User: What surface of dihydrodipicolinate reductase, from Alphaproteobacteria, does this antibody Fv cover?

Target: MLRSLAICGVLMLAALPARAEFATVQDRATFLDLVAGRTLSRPMVTLKVTPDGAISGQGALWQVTGAWTWREGYFCRDLNWGGDALGYDCQVVLARGDTIRFVAERGRGDQAEFKLR

Starting Fv: VH: DVQLQESGPSLVKPSQTLSLTCSVTGDSITDQGWSWIRKFPGNRLEYMGYVLDIELKGYNPSLKSRISITRDTSKNQYYLDLNSVTTEDTATYYCANFLSDYWGQGTLVTVSA VL: DIVLTQSPATLSVTPGNSVSLSCRASQSVSTYLHWYQQKSHESPRLLIKAASTLASGIPSRFSGSGSGTDFTLSINSVETEDFGMYFCQQPKSKQLTFGGGTKLEIK

Predicted complex (target, then binder):
Amino acid sequence: MLRSLAICGVLMLAALPARAEFATVQDRATFLDLVAGRTLSRPMVTLKVTPDGAISGQGALWQVTGAWTWREGYFCRDLNWGGDALGYDCQVVLARGDTIRFVAERGRGDQAEFKLR
Amino acid sequence: DVQLQESGPSLVKPSQTLSLTCSVTGDSITDQGWSWIRKFPGNRLEYMGYVLDIELKGYNPSLKSRISITRDTSKNQYYLDLNSVTTEDTATYYCANFLSDYWGQGTLVTVSA
Amino acid sequence: DIVLTQSPATLSVTPGNSVSLSCRASQSVSTYLHWYQQKSHESPRLLIKAASTLASGIPSRFSGSGSGTDFTLSINSVETEDFGMYFCQQPKSKQLTFGGGTKLEIK
């Protein structure tokens, strides 16, 4: 009786819906695979993060510039926005499909999510 | 449609911190930038500050040592904290989106001993 | 910071007549200037964005013009619901500012 075990068939062949959980990005190479050549986008904010350690983009009408390094599993960056220094911060990076999340203060602070385009 | 509602105390004593909440419905707080604006007696408007994300905030220089604007995405709310208030901070306080096409109804805050 | 000076401070008008309200910026804001209306006991309402673009739901009797430092809000054939305060506001600089306002009142 093949019961089939329908089991097999149904469950196995039906692709389970992707359970989209954020996964921590743990190294620089994985981070660059996600961001290099893409635009990080959300309403009124666009950023580019390049392998040479630069950040560029725009928030509202004002330019964003900055620098980043990968340190001990964190994305650490220093930003300028429209002439104002925003300070240094190290952030946890998580990803889920084409969504990337940054959590400030080494994961203890606020978060922001961008689409990768 | 997006709706905004201010809440908080209507009376605050001098030297205290004024804390207000803006509750947002009809949109995710992460989909826009958000502002606090106040109107003084005599009909003068002052742009207090705004937040576009955790890193992109702007404050009126006259308030920058006293003002903080934060948000809580899990509650879909954003907040105003204004430290060390004086009677000159008596005003109607509005929350609004950054583009300012949606406004809360405003809340009158009186600073009085 | 960019100072916006509105004139006149008060403008009295009979309904049906047309008016123009002035906003002058202390330095160029290009076309980055918005106009708001605030009636008694109401929140401000966006009328014109980017100097001349009519906001959604705003009657066509409202129009805006200008660029740089000199801006005008025009109201053709003022209606009784138009009385109240009018403010200009600039988002050109990161320090966003409002003008002092013009009160439009019945003559």
């Amino acid at each position: 009786m093949l019961r089939s075990l329908a089991i097999c068939g149904v469950l196995m062949l039906a692709a389970l819906p992707a359970r989209a959980e954020f996964a921590t990005v743990q190294d620089r190479a994985t981070f660059l695979d996600l961001v290099a050549g893409r635009t990080l986008s959300r309403p009124m904010v666009t950023l580019k993060v390049t392998p040479d350690g630069a950040i560029s983009g725009q928030g509202a009408l004002w330019q964003v510039t900055g620098a980043w390094t990968w340190r001990e599993g964190y994305f650490c960056r220093d930003l300028n926005w429209g002439g104002d220094a925003l300070g240094y911060d190290c952030q946890v990076v998580l990803a889920r499909g084409d969504t990337i999340r940054f959590v400030a203060e080494r994961g203890r602070g606020d978060q922001a999510e961008f689409k990768l385009r | 449609d997006v709706q905004l509602q201010e809440s908080g105390p209507s009376l605050v004593k001098p030297s205290q911190t004024l804390s207000l909440t803006c509750s947002v419905t009809g949109d995710s707080i992460t989909d826009q930038g958000w502002s606090w604006i106040r109107k003084f007696p005599g009909n003068r408007l002052e742009y207090m500050g705004y937040v576009l994300d955790i890193e992109l905030k702007g404050y009126n220089p006259s308030l920058k040592s006293r003002i903080s604007i934060t948000r809580d995405t899990s509650k879909n709310q954003y907040y105003l904290d204004l430290n060390s208030v004086t009677t000159e901070d008596t005003a109607t306080y509005y929350c609004a989106n950054f583009l300012s096409d949606y406004w809360g109804q405003g809340t009158l805050v009186t600073v009085s001993a | 910071d960019i100072v916006l000076t509105q004139s006149p401070a008060t403008l009295s008008v009979t309904p049906g007549n047309s008016v123009s309200l002035s906003c002058r910026a202390s330095q160029s804001v290009s076309t980055y200037l918005h106009w708001y209306q605030q009636k008694s006991h109401e929140s401000p309402r966006l009328l014109i964005k980017a100097a001349s673009t009519l906001a959604s739901g705003i009657p066509s009797r409202f129009s805006g013009s200008g660029s740089g430092t000199d801006f005008t809000l025009s109201i053709n054939s003022v209606e009784t619901e138009d009385f109240g305060m009018y403010f200009c506001q600039q988002p050109k600089s990161k320090q966003l500012t409002f003008g002092g306002g013009t009160k439009l009142e019945i003559k």

Reply: It covers strands and adjoining loops, where Met44, Trp62 and Trp81 lie among charged residues such as Arg42, Arg77 and Asp84. All structures and outcomes here come from computational comparisons of interfaces, not measurements. Numbering is sequential along each chain, and residues without a heavy-chain or light-chain label are the target's.

User: Would replacing the incumbent, our best design so far, with the heavy-chain aspartate 53 to tryptophan variant improve binding?

Reply: No, it is a predicted setback. The ring reaches Val45, Leu47, Ala112 and Phe114 but leaves Arg42, which may prefer a small polar neighbour.

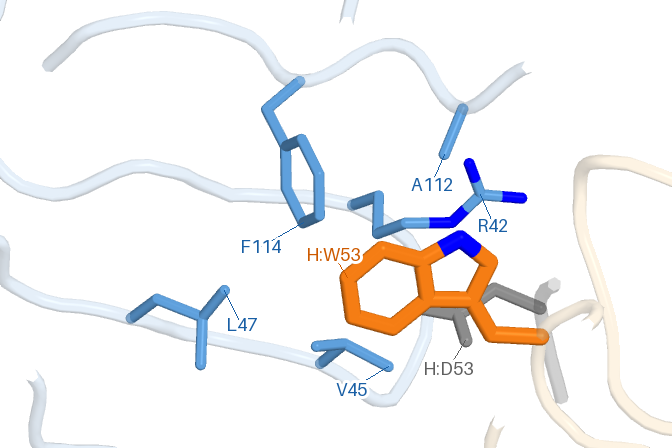
Heavy-chain aspartate 53 (gray) to tryptophan (orange), with target residues in blue, including Arg42, Val45 and Phe114. The close-ups each come from a single predicted structure, whose polar contacts are dashed; the discussion ignores those that don't recur across predictions.

User: Is heavy-chain leucine 56 to tyrosine, with light-chain proline 91 to valine, a gain, a loss or neutral?

Reply: A predicted loss. Tyrosine adds Val64 and Leu86 to leucine's contacts with Val45 and Trp81, while valine settles against Leu61. Burying a hydroxyl could be costly, but either substitution may be responsible.

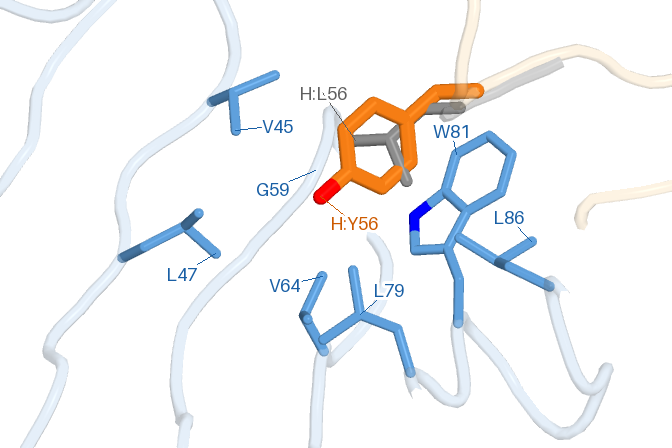
Heavy-chain leucine 56 to tyrosine, near Val45, Val64, Trp81 and Leu86.

User: Would heavy-chain leucine 52 to arginine, with heavy-chain aspartate 53 to isoleucine, outcompete the incumbent?

Reply: No, it is expected to lose badly, and its placement is too uncertain to read contacts. Leucine lies against Ala60 and Trp81, and aspartate against Arg42. Adding positive charge and removing negative charge near that arginine is plausibly unfavorable.

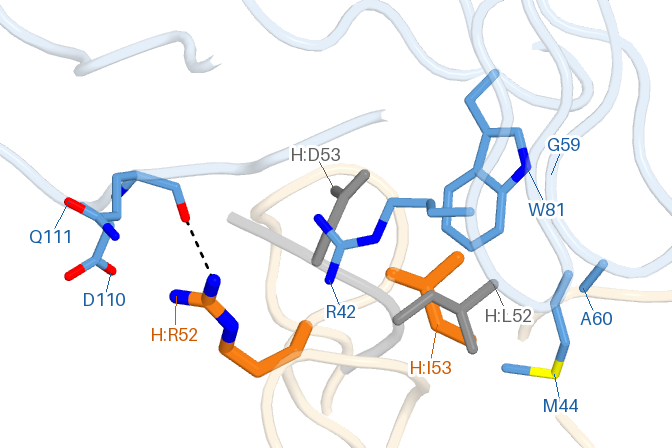
Heavy-chain leucine 52 to arginine and aspartate 53 to isoleucine, with Arg42, Ala60 and Trp81.

User: How does light-chain lysine 92 to glutamate, with light-chain serine 93 to valine, change binding?

Reply: It erodes predicted binding. The first position keeps its backbone hydrogen bond to Trp62, and the second still only grazes that residue, so the contacts offer no explanation.

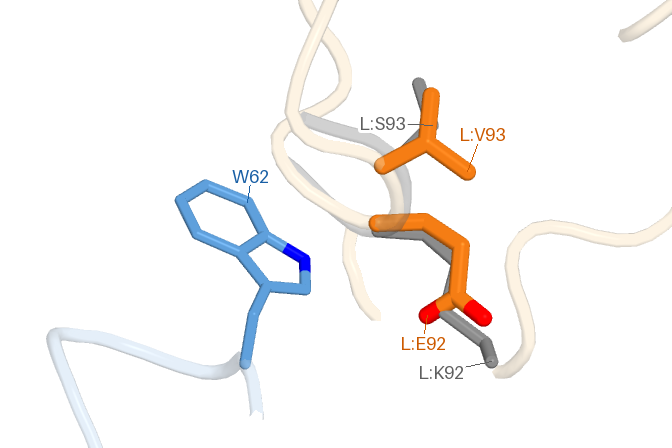
Light-chain lysine 92 to glutamate and serine 93 to valine, beside Trp62.

User: Does heavy-chain glutamate 55 to proline, with heavy-chain leucine 56 to phenylalanine, reduce affinity?

Reply: No, it raises predicted affinity, and this variant becomes the incumbent. Glutamate's salt bridge to Arg77 and hydrogen bond to Gln91 give way to proline touching Leu86. Phenylalanine keeps Val45 and Trp81 and adds Val64 and Leu86. Hydrophobic burial may outweigh the lost polar bonds, though tyrosine makes the same contacts in a losing variant, and neither substitution is isolated.

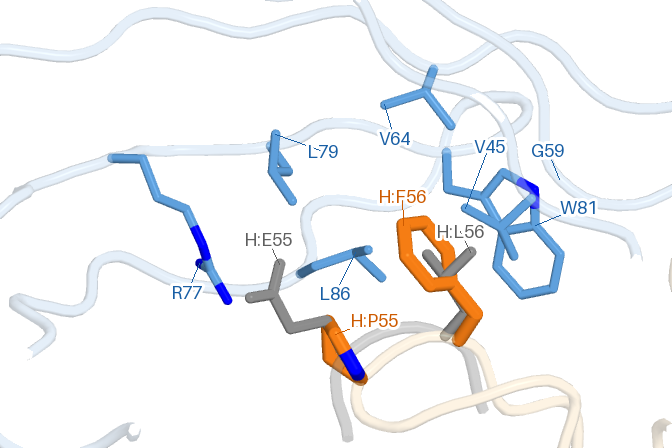
Heavy-chain glutamate 55 to proline and leucine 56 to phenylalanine, with Val64, Arg77, Trp81 and Leu86.

User: Would switching to heavy-chain leucine 52 to tryptophan improve things?

Reply: No, it is a large predicted setback. The ring keeps Met44, Gly59 and Ala60 but trades Trp81 for Val45, and light-chain Lys94 loses its hydrogen bond to Trp81's backbone. The space seems too tight for such bulk.

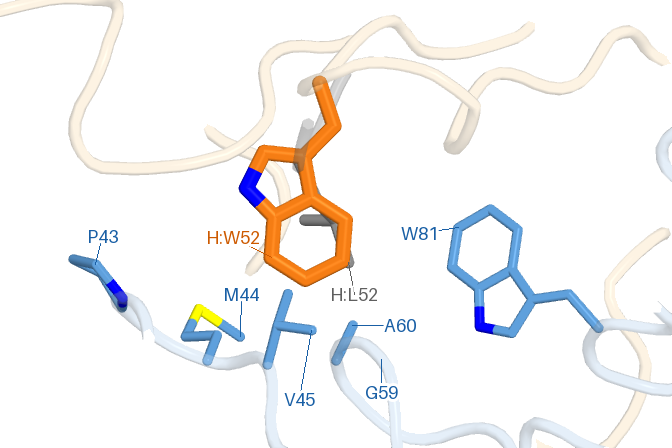
Heavy-chain leucine 52 to tryptophan, among Met44, Val45, Ala60 and Trp81.

User: How would you label heavy-chain tyrosine 50 to glutamate, with heavy-chain leucine 52 to valine?

Reply: A computed loss. Glutamate keeps Trp81 but loses tyrosine's contact with Trp62, and the shorter valine no longer reaches Gly59 or Ala60. Both plausibly leave nonpolar surface less well covered.

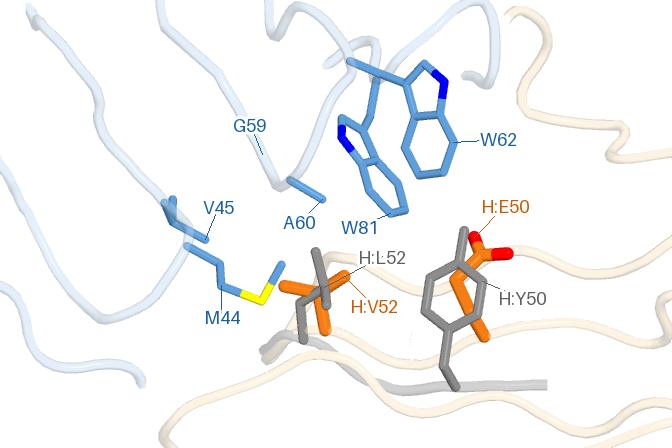
Heavy-chain tyrosine 50 to glutamate and leucine 52 to valine, with Ala60, Trp62 and Trp81.

User: Would heavy-chain phenylalanine 98 to isoleucine beat the incumbent?

Reply: No, it is predicted to lose. Isoleucine retains Met44 and Trp62 but gives up Ala60, and light-chain Tyr32 leaves Leu61. A broad ring seems to span this patch better.

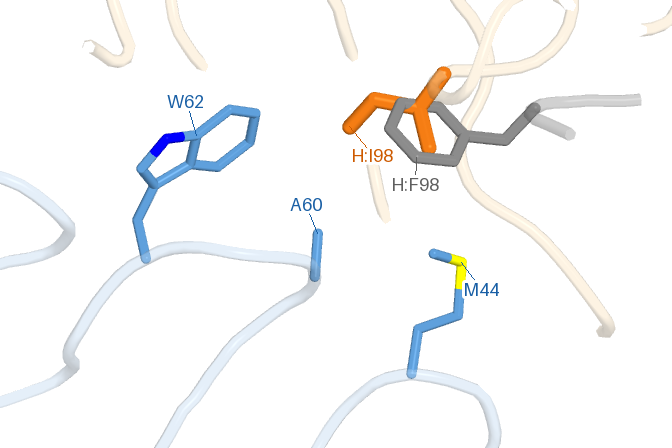
Heavy-chain phenylalanine 98 to isoleucine, with Met44, Ala60 and Trp62.

User: What does heavy-chain isoleucine 54 to phenylalanine do to binding?

Reply: It boosts predicted binding and is carried forward. Isoleucine rests against Asp110, whereas phenylalanine also reaches Ala104 and forms a backbone hydrogen bond to Arg42. The longer, flat side chain may seat the loop better.

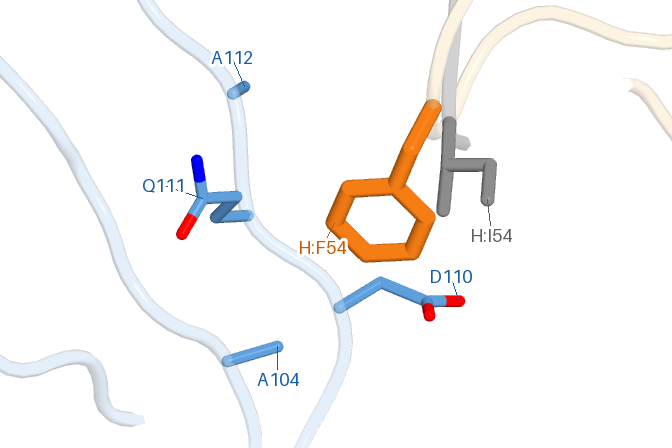
Heavy-chain isoleucine 54 to phenylalanine, near Ala104 and Asp110.

User: Does heavy-chain aspartate 31 to valine, with light-chain proline 91 to phenylalanine, lower affinity?

Reply: No, predicted affinity holds about level, so the incumbent stays. Valine, like aspartate, only skims the surface around Pro43. Phenylalanine keeps Leu61 and adds a backbone hydrogen bond to Trp62, perhaps offset by heavy-chain Leu52 and light-chain Lys94 losing contacts with Trp81.

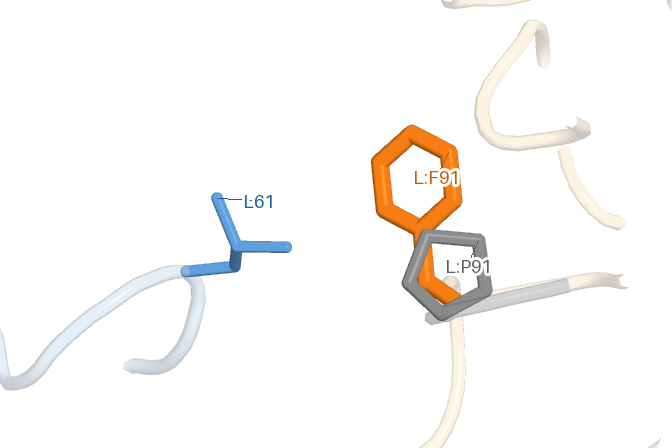
Light-chain proline 91 to phenylalanine, beside Leu61.

User: Would adopting heavy-chain aspartate 53 to serine, with light-chain serine 93 to threonine, be an improvement?

Reply: No, it is a lateral move in the predictions. Serine hydrogen-bonds to Arg42 through its side chain in place of aspartate's backbone bond, apparently an even trade. Threonine remains marginal to Trp62.

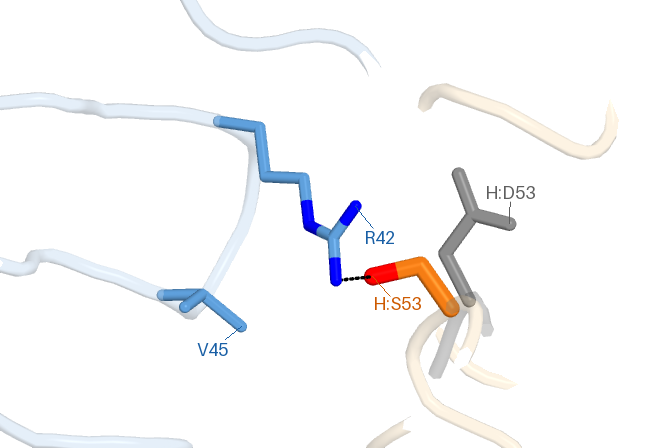
Heavy-chain aspartate 53 to serine, with Arg42 and Val45.

User: Gain, loss or neutral for heavy-chain tyrosine 50 to valine, with heavy-chain proline 55 to arginine?

Reply: A modelled loss. Valine hardly reaches Trp81 and abandons Trp62, both of which tyrosine covers. Arginine brings positive charge close to Arg77, which proline merely brushes. Lost packing and repulsion could both contribute.

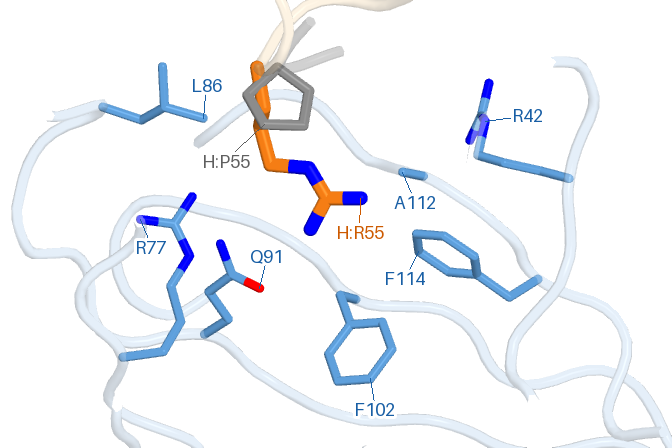
Heavy-chain proline 55 to arginine, with Arg42, Arg77 and Leu86.

User: Would light-chain lysine 94 to proline outcompete the incumbent?

Reply: Yes, it is predicted to, and it takes over. Lysine's salt bridge to Asp84 and contacts with Trp81 disappear, but proline lies against Trp62, Gly82 and Asp84, while light-chain Gln95 gains a hydrogen bond to Asp84. Proline may stiffen the loop in a suitable shape.

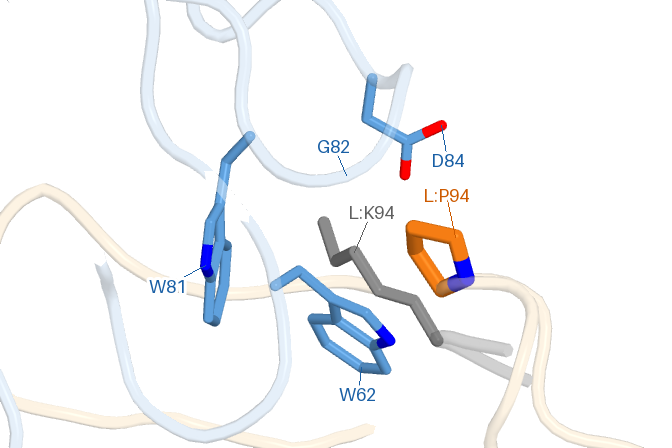
Light-chain lysine 94 to proline, with Trp62, Trp81, Gly82 and Asp84.

User: What is the effect of heavy-chain threonine 30 to aspartate, with light-chain serine 93 to threonine?

Reply: It leaves predicted binding about as is, and the incumbent remains. Before and after, these positions only graze Pro43 and Trp62 respectively, so their chemistry probably has little to act on.

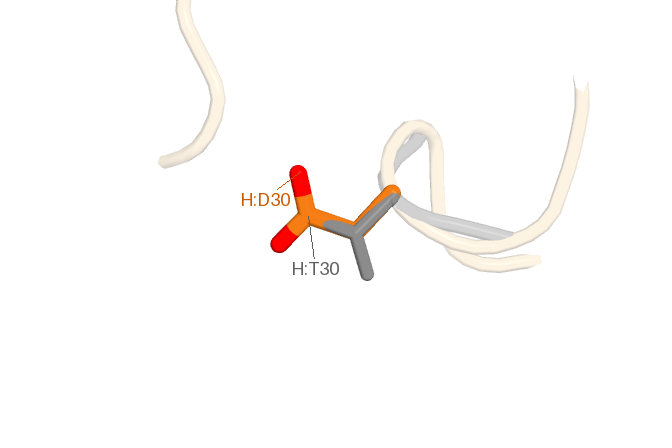
Heavy-chain threonine 30 to aspartate, with no target residue close enough to draw.

User: Does heavy-chain aspartate 31 to asparagine, with light-chain serine 93 to threonine, weaken affinity?

Reply: No, computed affinity is essentially unchanged, and neither is kept. Asparagine stays at the fringe by Pro43 and Met44, where losing the charge seems unimportant, and threonine again just brushes Trp62.

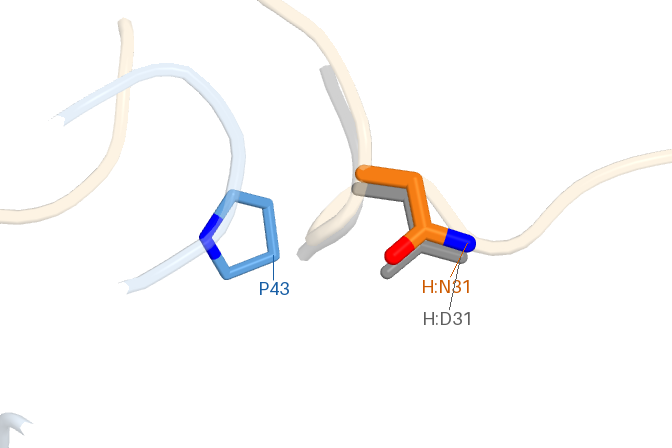
Heavy-chain aspartate 31 to asparagine, near Pro43.

User: Would moving to heavy-chain leucine 52 to isoleucine, with heavy-chain aspartate 53 to serine, improve binding?

Reply: Yes, it is a predicted improvement, and both are kept. Isoleucine holds Met44 and trades Trp81 for Ala60, while heavy-chain Phe98 regains Met44. Serine keeps the backbone hydrogen bond to Arg42 and adds one from its side chain. Serine's earlier neutral showing hints that isoleucine's shape matters, but the two may act together.

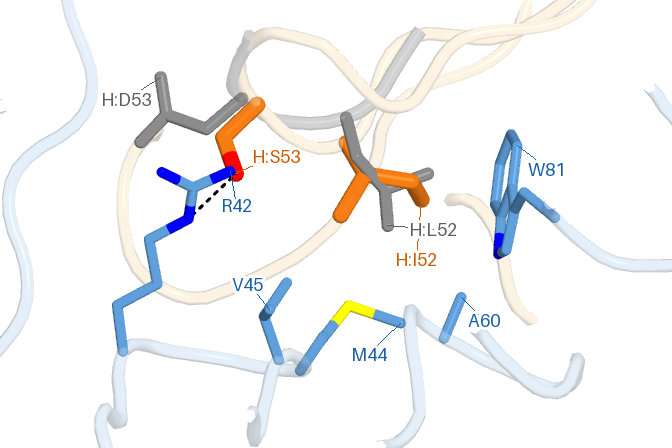
Heavy-chain leucine 52 to isoleucine and aspartate 53 to serine, with Arg42, Met44 and Ala60.

User: Which design comes out best?

Reply: This last variant, predicted to bind far better than the start, with a confidently modelled interface. It carries heavy-chain Ile52, Ser53, Phe54, Pro55 and Phe56, and light-chain Pro94.

Final Fv: VH: DVQLQESGPSLVKPSQTLSLTCSVTGDSITDQGWSWIRKFPGNRLEYMGYVISFPFKGYNPSLKSRISITRDTSKNQYYLDLNSVTTEDTATYYCANFLSDYWGQGTLVTVSA VL: DIVLTQSPATLSVTPGNSVSLSCRASQSVSTYLHWYQQKSHESPRLLIKAASTLASGIPSRFSGSGSGTDFTLSINSVETEDFGMYFCQQPKSPQLTFGGGTKLEIK

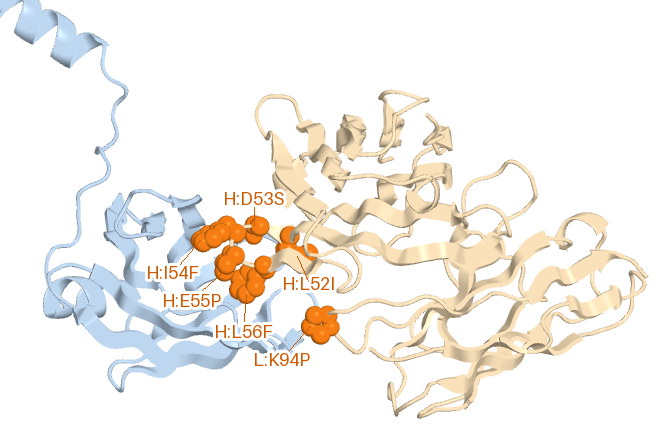
The final complex, with the target pale blue, the binder pale orange and side chains that differ from the start as orange spheres.

User: What does this target want from a binder?

Reply: The predictions favor well-fitted hydrophobic cover. Aromatic rings suit heavy-chain 50 against Trp62 and Trp81, 54 against Ala104 and Asp110, 56 against Val45, Val64, Trp81 and Leu86, and 98 across Met44 and Trp62. Heavy-chain 52 favors a medium aliphatic side chain, and 53 a small polar partner for Arg42. Proline suits heavy-chain 55 and light-chain 94, even at the cost of salt bridges, while light-chain 91 and 92 bond to Trp62 through their backbones.

They disfavor tryptophan at heavy-chain 52 or 53 and isoleucine at 98. Paired substitutions also suggest avoiding a smaller residue at heavy-chain 50 and positive charge near Arg42 or Arg77. The peripheral heavy-chain 30 and 31 and light-chain 93 show little to gain.